# Fitting a nanobody to a fibronectin type III domain-containing protein

The target, a fibronectin type III domain-containing protein from Streptomyces, or possibly one domain of it: MTDGIHTEPGLSEGKTYRLKLVCVGSGSAELEFVPANAGTAATVPCDESVVQQRVTADELVRINVAGAKGATGVIAWQIDAP

The starting nanobody: QVQLVESGGGLVRTGGSLRLSCAASGSLNALSLMKWYRQAPGLQREWIATILPNGSVKYASSVEGRFTGSRENEETVYLYLNNLEPEDTAVYYCEVRNPLLRRSYWGQGTQVTVSS

The two are predicted to dock like this:
């Protein structure tokens, strides 16, 4: 519930990738990037809809996904090459 | 185009166990959701479990603790049915859902019959 997913994908410098997420359950999860300019933060509702965000890596990127308070859900994600 | 084949159904006595299999073929999306449902005679179809590509499973409260879903690979999932009772008698169905296209494919179902 609270700690979510934290990952550091091996992305090529200067390229833009597409991150896709789906959450199943109740509530929502929050997506954020470190550094913040690597992509746009978003809410991922746990209704099986797909959320897509662009990720641009000029350096190591950490992608964090954590459940919002009270959320009960499971998440899968995929990063597609440009 | 995705084709689904369920298997593993049969006749078991109360307290017994079964493993159902769902095998998909064709073009699956990497985010495809594989789901289990059942439909008992005279009742509406009931969602049982959703298995995500990474193997995570969300269960309906009615079966949590007795049924276990698992993913073998991109194309195959299982549903383990434990401590079966007569009210678990139903046709069990597998659905593959592509959440990007919002398209679903269904199998033909496999019959589970639990006798006393």
């Amino acid at each position: 519930m609270t700690d979510g997913i934290h990952t550091e994908p091996g992305l090529s410098e200067g390229k833009t990738y597409r991150l896709k997420l789906v959450c199943v359950g109740s509530g929502s999860a929050e997506l954020e990037f470190v550094p913040a300019n690597a992509g746009t933060a978003a809410t991922v509702p746990c209704d099986e809809s797909v959320v897509q965000q662009r990720v641009t890596a000029d350096e190591l990127v950490r992608i964090n996904v954590a459940g919002a308070k009270g959320a009960t859900g499971v998440i899968a994600w995929q990063i597609d090459a440009p | 185009q995705v084709q689904l084949v369920e298997s593993g159904g049969g006749l078991v006595r109360t307290g017994g166990s079964l493993r159902l299999s769902c095998a998909a073929s064709g073009s699956l999306n990497a985010l495809s959701l594989m789901k289990w449902y059942r439909q008992a005679p005279g009742l509406q179809r009931e969602w049982i479990a959703t298995i995500l590509p990474n193997g995570s499973v969300k269960y309906a409260s009615s079966v949590e603790g007795r049924f276990t879903g698992s993913r073998e690979n991109e194309e195959t999932v299982y549903l383990y049915l434990n401590n079966l009772e007569p009210e678990d008698t139903a046709v069990y169905y597998c659905e593959v859902r592509n959440p990007l296209l919002r398209r679903s494919y269904w199998g033909q179902g496999t019959q589970v019959t639990v006798s006393s």

The site lies mostly on beta strands, where target Val22, Val24, Val74, Ile75 and Ala76 offer a nonpolar surface, joined by Val50 from a loop. Target Lys20 and Glu48 add charges. The nanobody's CDR2 loop covers target Val24 and Val74 through Ala76, CDR1 and CDR3 meet at target Val50, and binder Lys35 and Arg97 form salt bridges with target Glu48.

All structures and binding effects here are computed, not measured. Numbering runs sequentially along each chain, without an antibody scheme, and residues belong to the binder unless marked as the target's.

## CDR1 at the strand surface

Leu31 rests against target Lys20 and Val50. Is Leu31Met worth synthesizing for tighter binding?

Likely so: predicted binding improves, and this candidate becomes the current lead. Met31 lies against target Lys20, Leu21 and Val22. Its longer, unbranched side chain probably reaches along the strand more easily than leucine does.

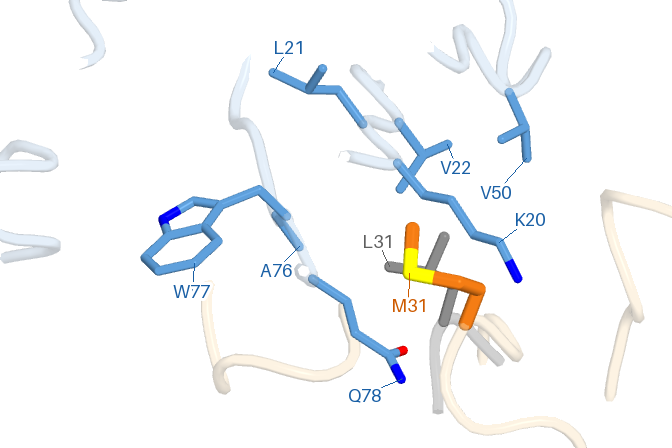
Leu31Met near target Lys20, Leu21, Val22 and Val50, with the old side chain gray, the new one orange and target residues blue. In every panel, a dashed line is a polar contact in that particular model; only those that persist from model to model count as bonds in the text.

## CDR2 and the nonpolar patch

Pro53 sits on target Ala76, and Val57 grazes target Val74. Does Pro53Tyr with Val57Ile improve on the current lead?

No, predicted binding is on a par, and the pair is set aside. Tyr53 finds no lasting partner, and Ile57 remains peripheral. Ala30 gains contact with target Gln78, and Met31 with target Val50 and Trp77, perhaps offsetting the lost proline contact.

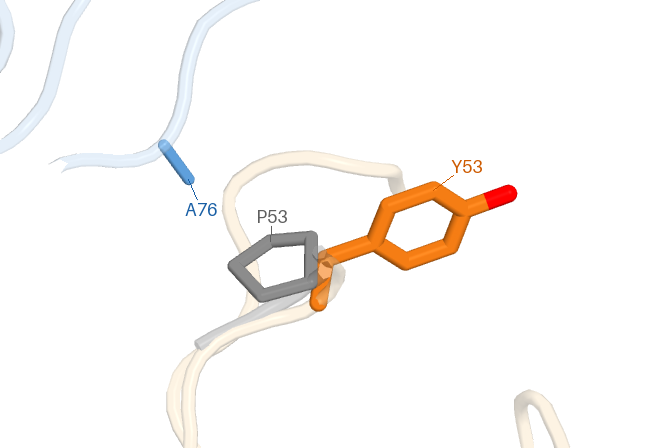
Pro53Tyr beside target Ala76.

Asn54 hydrogen-bonds to the backbone of target Ile75 and touches target Ala76. Does Asn54Tyr undermine what the current lead does well?

Yes, modelled binding weakens, so asparagine stays. Tyr54 only brushes target Ala76, Trp77 and Gln78, and Ser56 loses contact with target Val74. A short amide seems to suit the strand's backbone in a way that a bulky ring cannot.

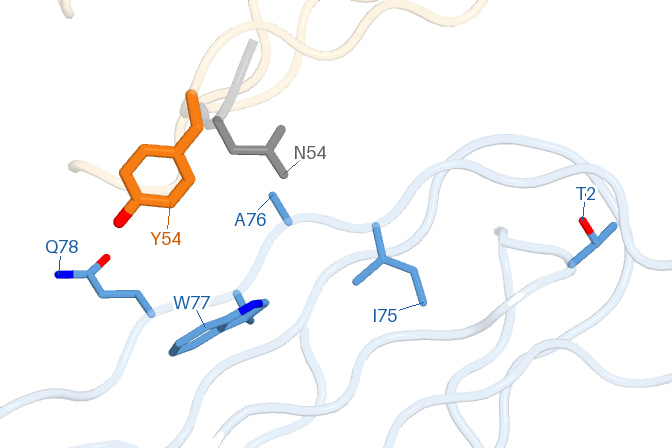
Asn54Tyr with target Ile75, Ala76, Trp77 and Gln78.

Ser56 lies against target Val74. Is Ser56Glu worth making?

Probably not; computed binding looks unchanged, and the current lead stands. Glu56 touches the same valine, which offers its charge no partner.

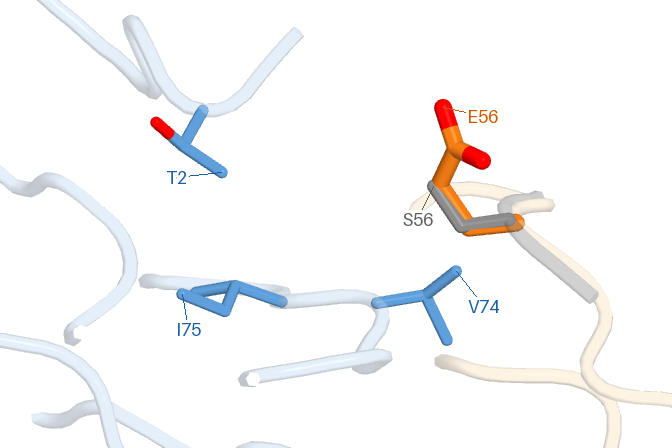
Ser56Glu near target Thr2, Val74 and Ile75.

## CDR3 and CDR2 at the target's loops

Pro99 rests on target Val50, while Arg102 has no steady partner on the target. Does Pro99Arg with Arg102Leu bind better than the current lead?

No, predicted binding declines, and both are dropped. Arg99 lies against target Glu48 instead, and Leu102 stays unengaged. Leu33 gains target Val22, but Pro53 loses target Ala76 and Lys58 loses target Gly25. A large residue at 99 may shift the whole nanobody, though neither mutation is tested alone.

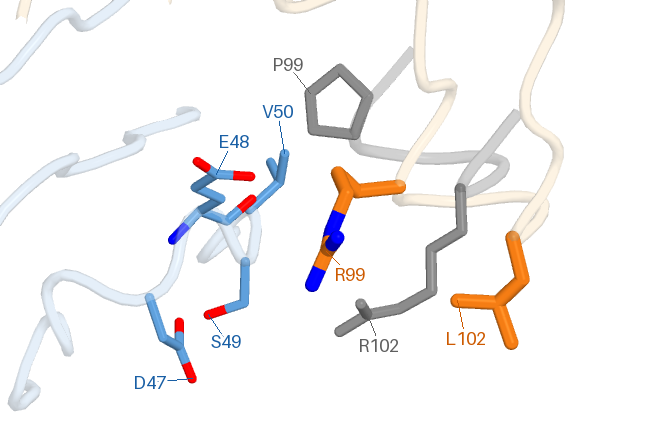
Pro99Arg and Arg102Leu with target Asp47 through Val50.

Lys58 touches target Val24 and Gly25 and hydrogen-bonds to the backbone of target Thr72. Does Lys58Arg undercut the current lead?

Yes, binding is expected to suffer, and lysine stays. Arg58 keeps the packing but loses the hydrogen bond. Since the charge is the same, the likely issue is geometry: lysine's compact tip may meet that backbone better than a flat guanidinium group.

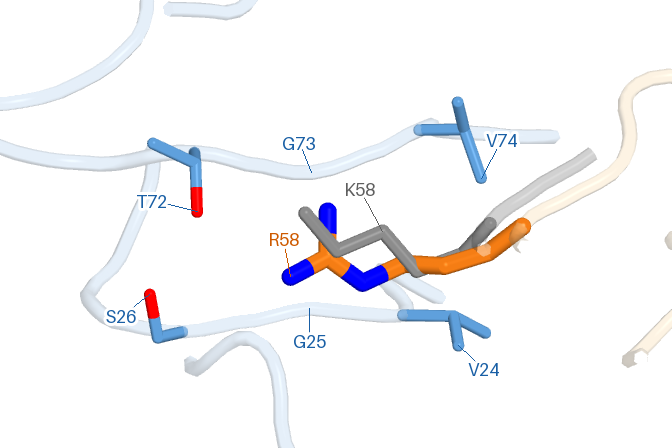
Lys58Arg near target Val24, Gly25 and Thr72.

Leu100 contacts target Val50. Would Leu100Arg repay synthesis?

Probably not; predicted binding is about the same, so leucine remains. Arg100 gives up the valine contact and sits near the like charge of target Lys20, while Met31 gains target Gln78. The contacts do not clearly explain why this costs so little.

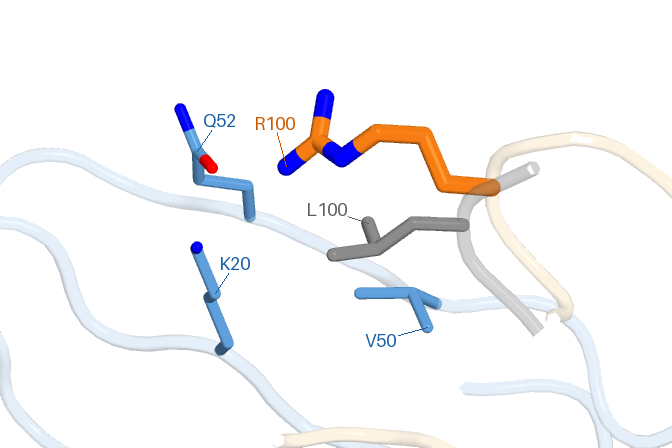
Leu100Arg with target Lys20, Val50 and Gln52.

With Pro99 on target Val50 and Arg102 unengaged, does Pro99Ala plus Arg102Lys improve binding?

No, the candidate is computed to match the current lead and is not adopted. Ala99 skims target Glu48 and Val50, Lys102 makes no stable contact, and Leu33 gains target Val22. Proline's packing appears dispensable when its replacement is small.

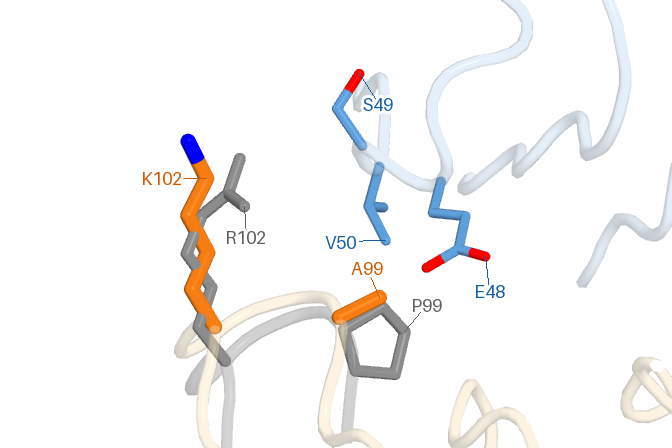
Pro99Ala and Arg102Lys with target Glu48, Ser49 and Val50.

## Around target Val74 to Ala76

Pro53 meets target Ala76, and Ser56 meets target Val74. Does Pro53Arg with Ser56Gln undermine the current lead?

Yes, predicted binding falls, and neither is kept. Gln56 still touches the valine, but Arg53 has no settled contact. Met31 gains target Ala76, Trp77 and Gln78, while Pro99 leaves target Val50 and Asn54 loses both its hydrogen bond and its packing. Dislodging Asn54 is a plausible cause, and either mutation could contribute.

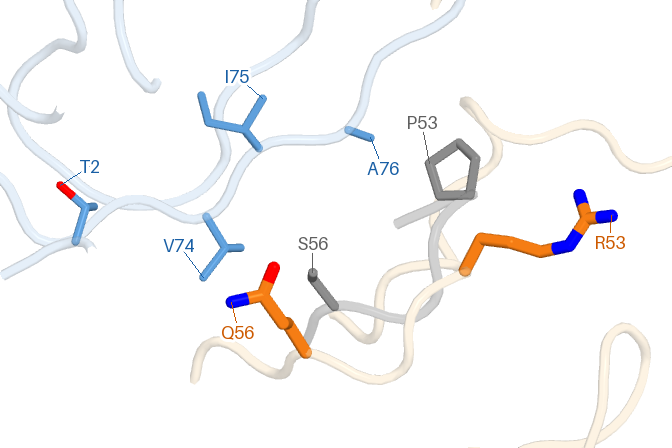
Pro53Arg and Ser56Gln near target Val74, Ile75 and Ala76.

Asn54 holds target Ile75 and Ala76, next to Ser56 on target Val74. Is Asn54Phe with Ser56Asp worth synthesizing?

No, it is predicted to bind far worse and is discarded. The nanobody cannot be placed reliably, so there are no new contacts to read. Phenylalanine's side chain cannot make asparagine's hydrogen bond, and aspartate may be uncomfortable against a valine, but their effects cannot be separated.

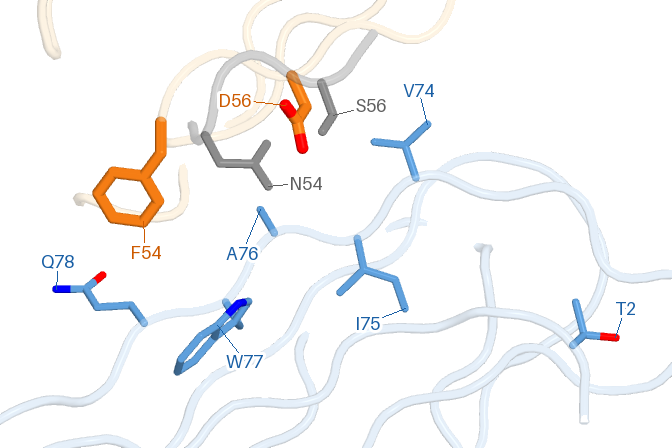
Asn54Phe and Ser56Asp with target Val74 through Gln78.

Leu33 lies against target Val24 and Glu48, and Asn54 bonds to target Ile75. Does Leu33Ile with Asn54Pro improve on the current lead?

No, modelled binding declines sharply, and both are rejected. Again no trustworthy arrangement of the complex emerges. Proline removes the amide and constrains the loop, which fits the other losses at 54, although isoleucine's branching could also disturb the packing at 33.

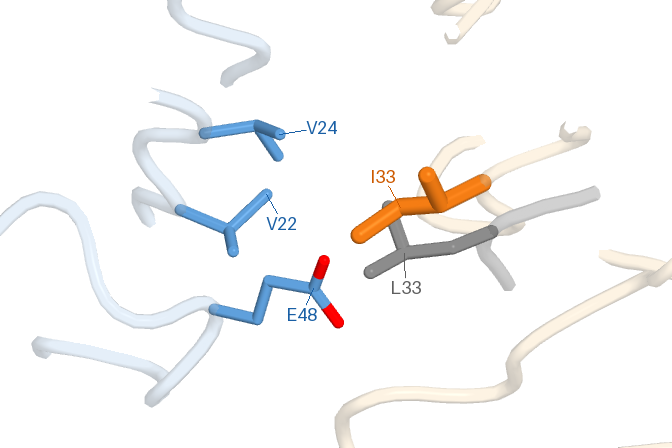
Leu33Ile near target Val22, Val24 and Glu48.

Ser56 touches target Val74, whereas Arg102 has no lasting contact. Does Ser56Ala with Arg102Lys undermine what already works?

No, it builds on it: predicted binding improves, and the pair enters the current lead. Ala56 stays on the valine, and Lys102 remains unengaged. A methyl group plausibly suits that nonpolar neighbor better than a hydroxyl. Arg102Lys brings no evident gain in its earlier pairing, which points toward Ala56 without isolating it.

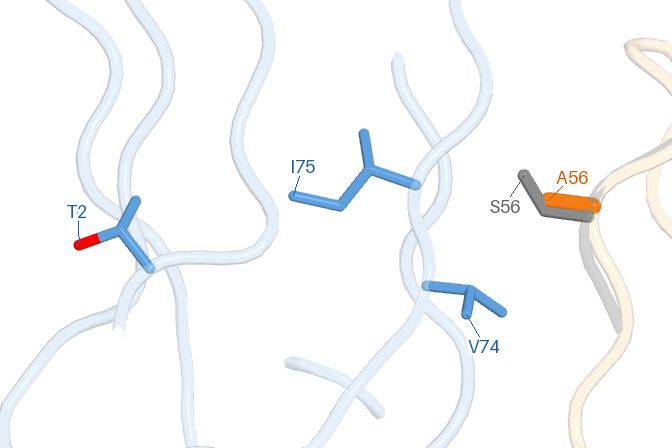
Ser56Ala beside target Thr2, Val74 and Ile75.

## CDR3 and its neighboring loops

Asn98 makes no steady contact with the target. Is Asn98Asp worth making for tighter binding?

Probably not; expected binding is unchanged, and asparagine stays. Asp98 is equally detached, so its charge presumably has little to act on.

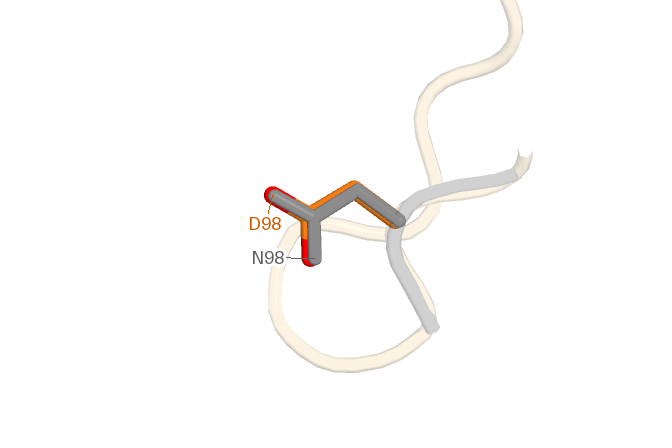
Asn98Asp, with no target residue close enough to be drawn.

Pro99 still sits on target Val50. Does Pro99Asn bind better than the current lead?

No, the two are level in the prediction, and the mutation is left out. Asn99 lies against target Glu48 and hydrogen-bonds to its backbone. That bond may only repay the lost valine contact and the cost of stripping water from an amide.

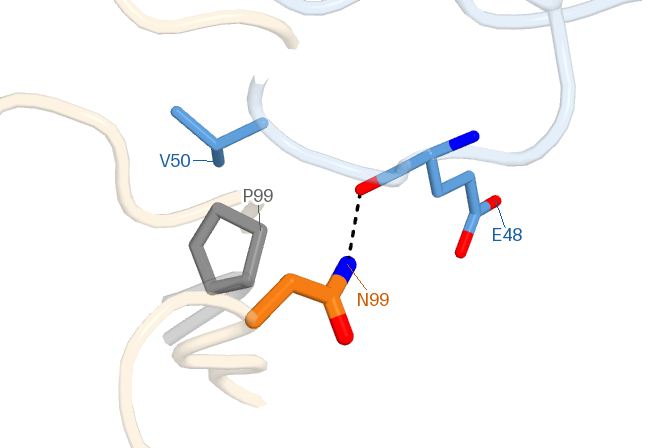
Pro99Asn with target Glu48 and Val50.

Pro53 rests on target Ala76, and Pro99 on target Val50. Does combining Pro53Tyr and Pro99Ala weaken the current lead?

No, computed binding improves, and this candidate takes over. Tyr53 has no stable contact, and Ala99 only grazes target Val22, Glu48 and Val50. The gain appears at Ala30, which now lies against target Trp77 and Gln78 and makes a backbone hydrogen bond with the latter. Replacing the prolines may let CDR1 settle closer. Each mutation appears earlier in a neutral pair, so the benefit may depend on their combination or on the updated lead.

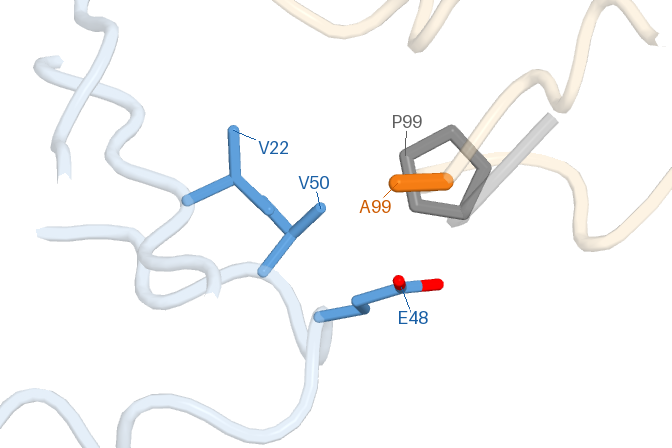
Pro99Ala near target Val22, Glu48 and Val50.

Met31 now spans target Lys20, Leu21, Val22 and Val50, while Leu52 covers target Val24, Val74, Ile75 and Ala76. Is Met31Ser with Leu52Ile worth synthesizing?

No, predicted binding is far weaker, and the current lead stands. Ile52 keeps leucine's partners, but Ser31 scarcely reaches target Lys20 and Val50. Leu33 also loses target Val24, and Leu100 loses a contact with target Lys20. The missing methionine bulk is the likelier cause, though Ile52 may share the blame.

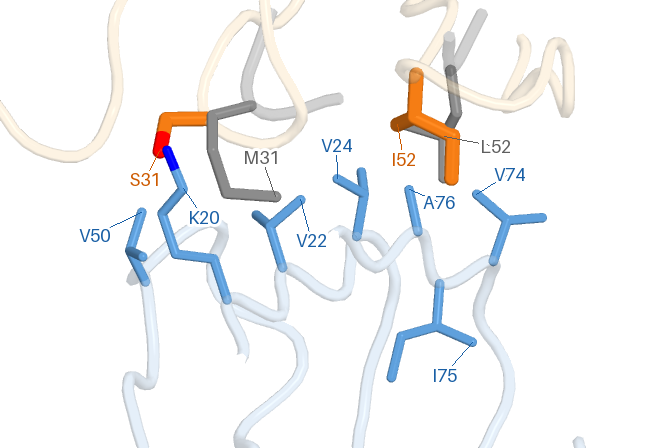
Met31Ser and Leu52Ile with target Lys20, Val22, Val24, Val50 and Val74 through Ala76.

Ala99 lightly touches target Val22, Glu48 and Val50. Does Ala99Tyr improve on the current lead?

No, modelled binding drops steeply, so alanine stays. Tyr99 presses against those same residues and hydrogen-bonds to target Glu48. However, Ala30 loses its packing on target Trp77 and Gln78, and Met31 trades target Val50 for target Ala76 and Trp77. As with arginine here, bulk seems to win local contact by unseating another loop.

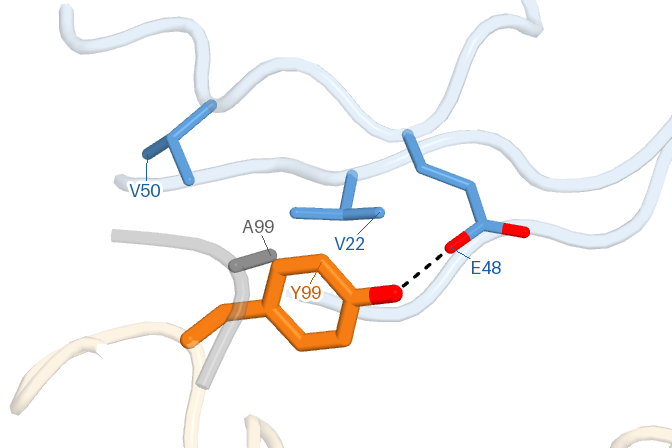
Ala99Tyr beside target Val22, Glu48 and Val50.

## The whole interface

The best design carries Leu31Met, Pro53Tyr, Ser56Ala, Pro99Ala and Arg102Lys. It is predicted to bind far better than the starting nanobody, with moderate confidence in the modelled interface.

Its sequence: QVQLVESGGGLVRTGGSLRLSCAASGSLNAMSLMKWYRQAPGLQREWIATILYNGAVKYASSVEGRFTGSRENEETVYLYLNNLEPEDTAVYYCEVRNALLKRSYWGQGTQVTVSS

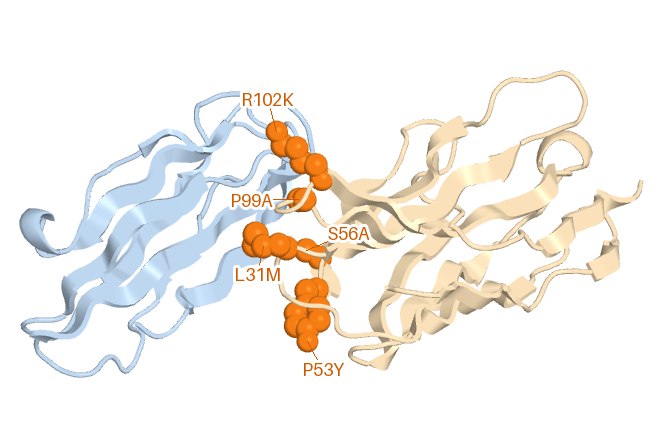
The final complex, with the target pale blue, the binder pale orange and side chains that differ from the start as orange spheres.

What does this target want from a binder?

The predictions favor nonpolar cover for its strands: a long, flexible Met31 over target Lys20 through Val22, Leu33 and Leu52 around target Val24, and probably a small Ala56 on target Val74. They also favor polar groups that reach the target's backbone, especially the Asn54 amide at target Ile75. Lysine is preferred to arginine at 58, although its bond to target Thr72 is absent from the final model. Lys35 keeps its salt bridge with target Glu48, but no candidate tests it.

Alanine at 99 together with tyrosine at 53 is favored, apparently because Ala30 can then settle against target Trp77 and Gln78. The predictions argue against replacing Asn54, and probably against shrinking Met31 or putting a bulky residue at 99. Adding charge alone at 56, 98 or 100 brings no expected gain, and a new local contact seems to count for little if it pulls the other loops out of place.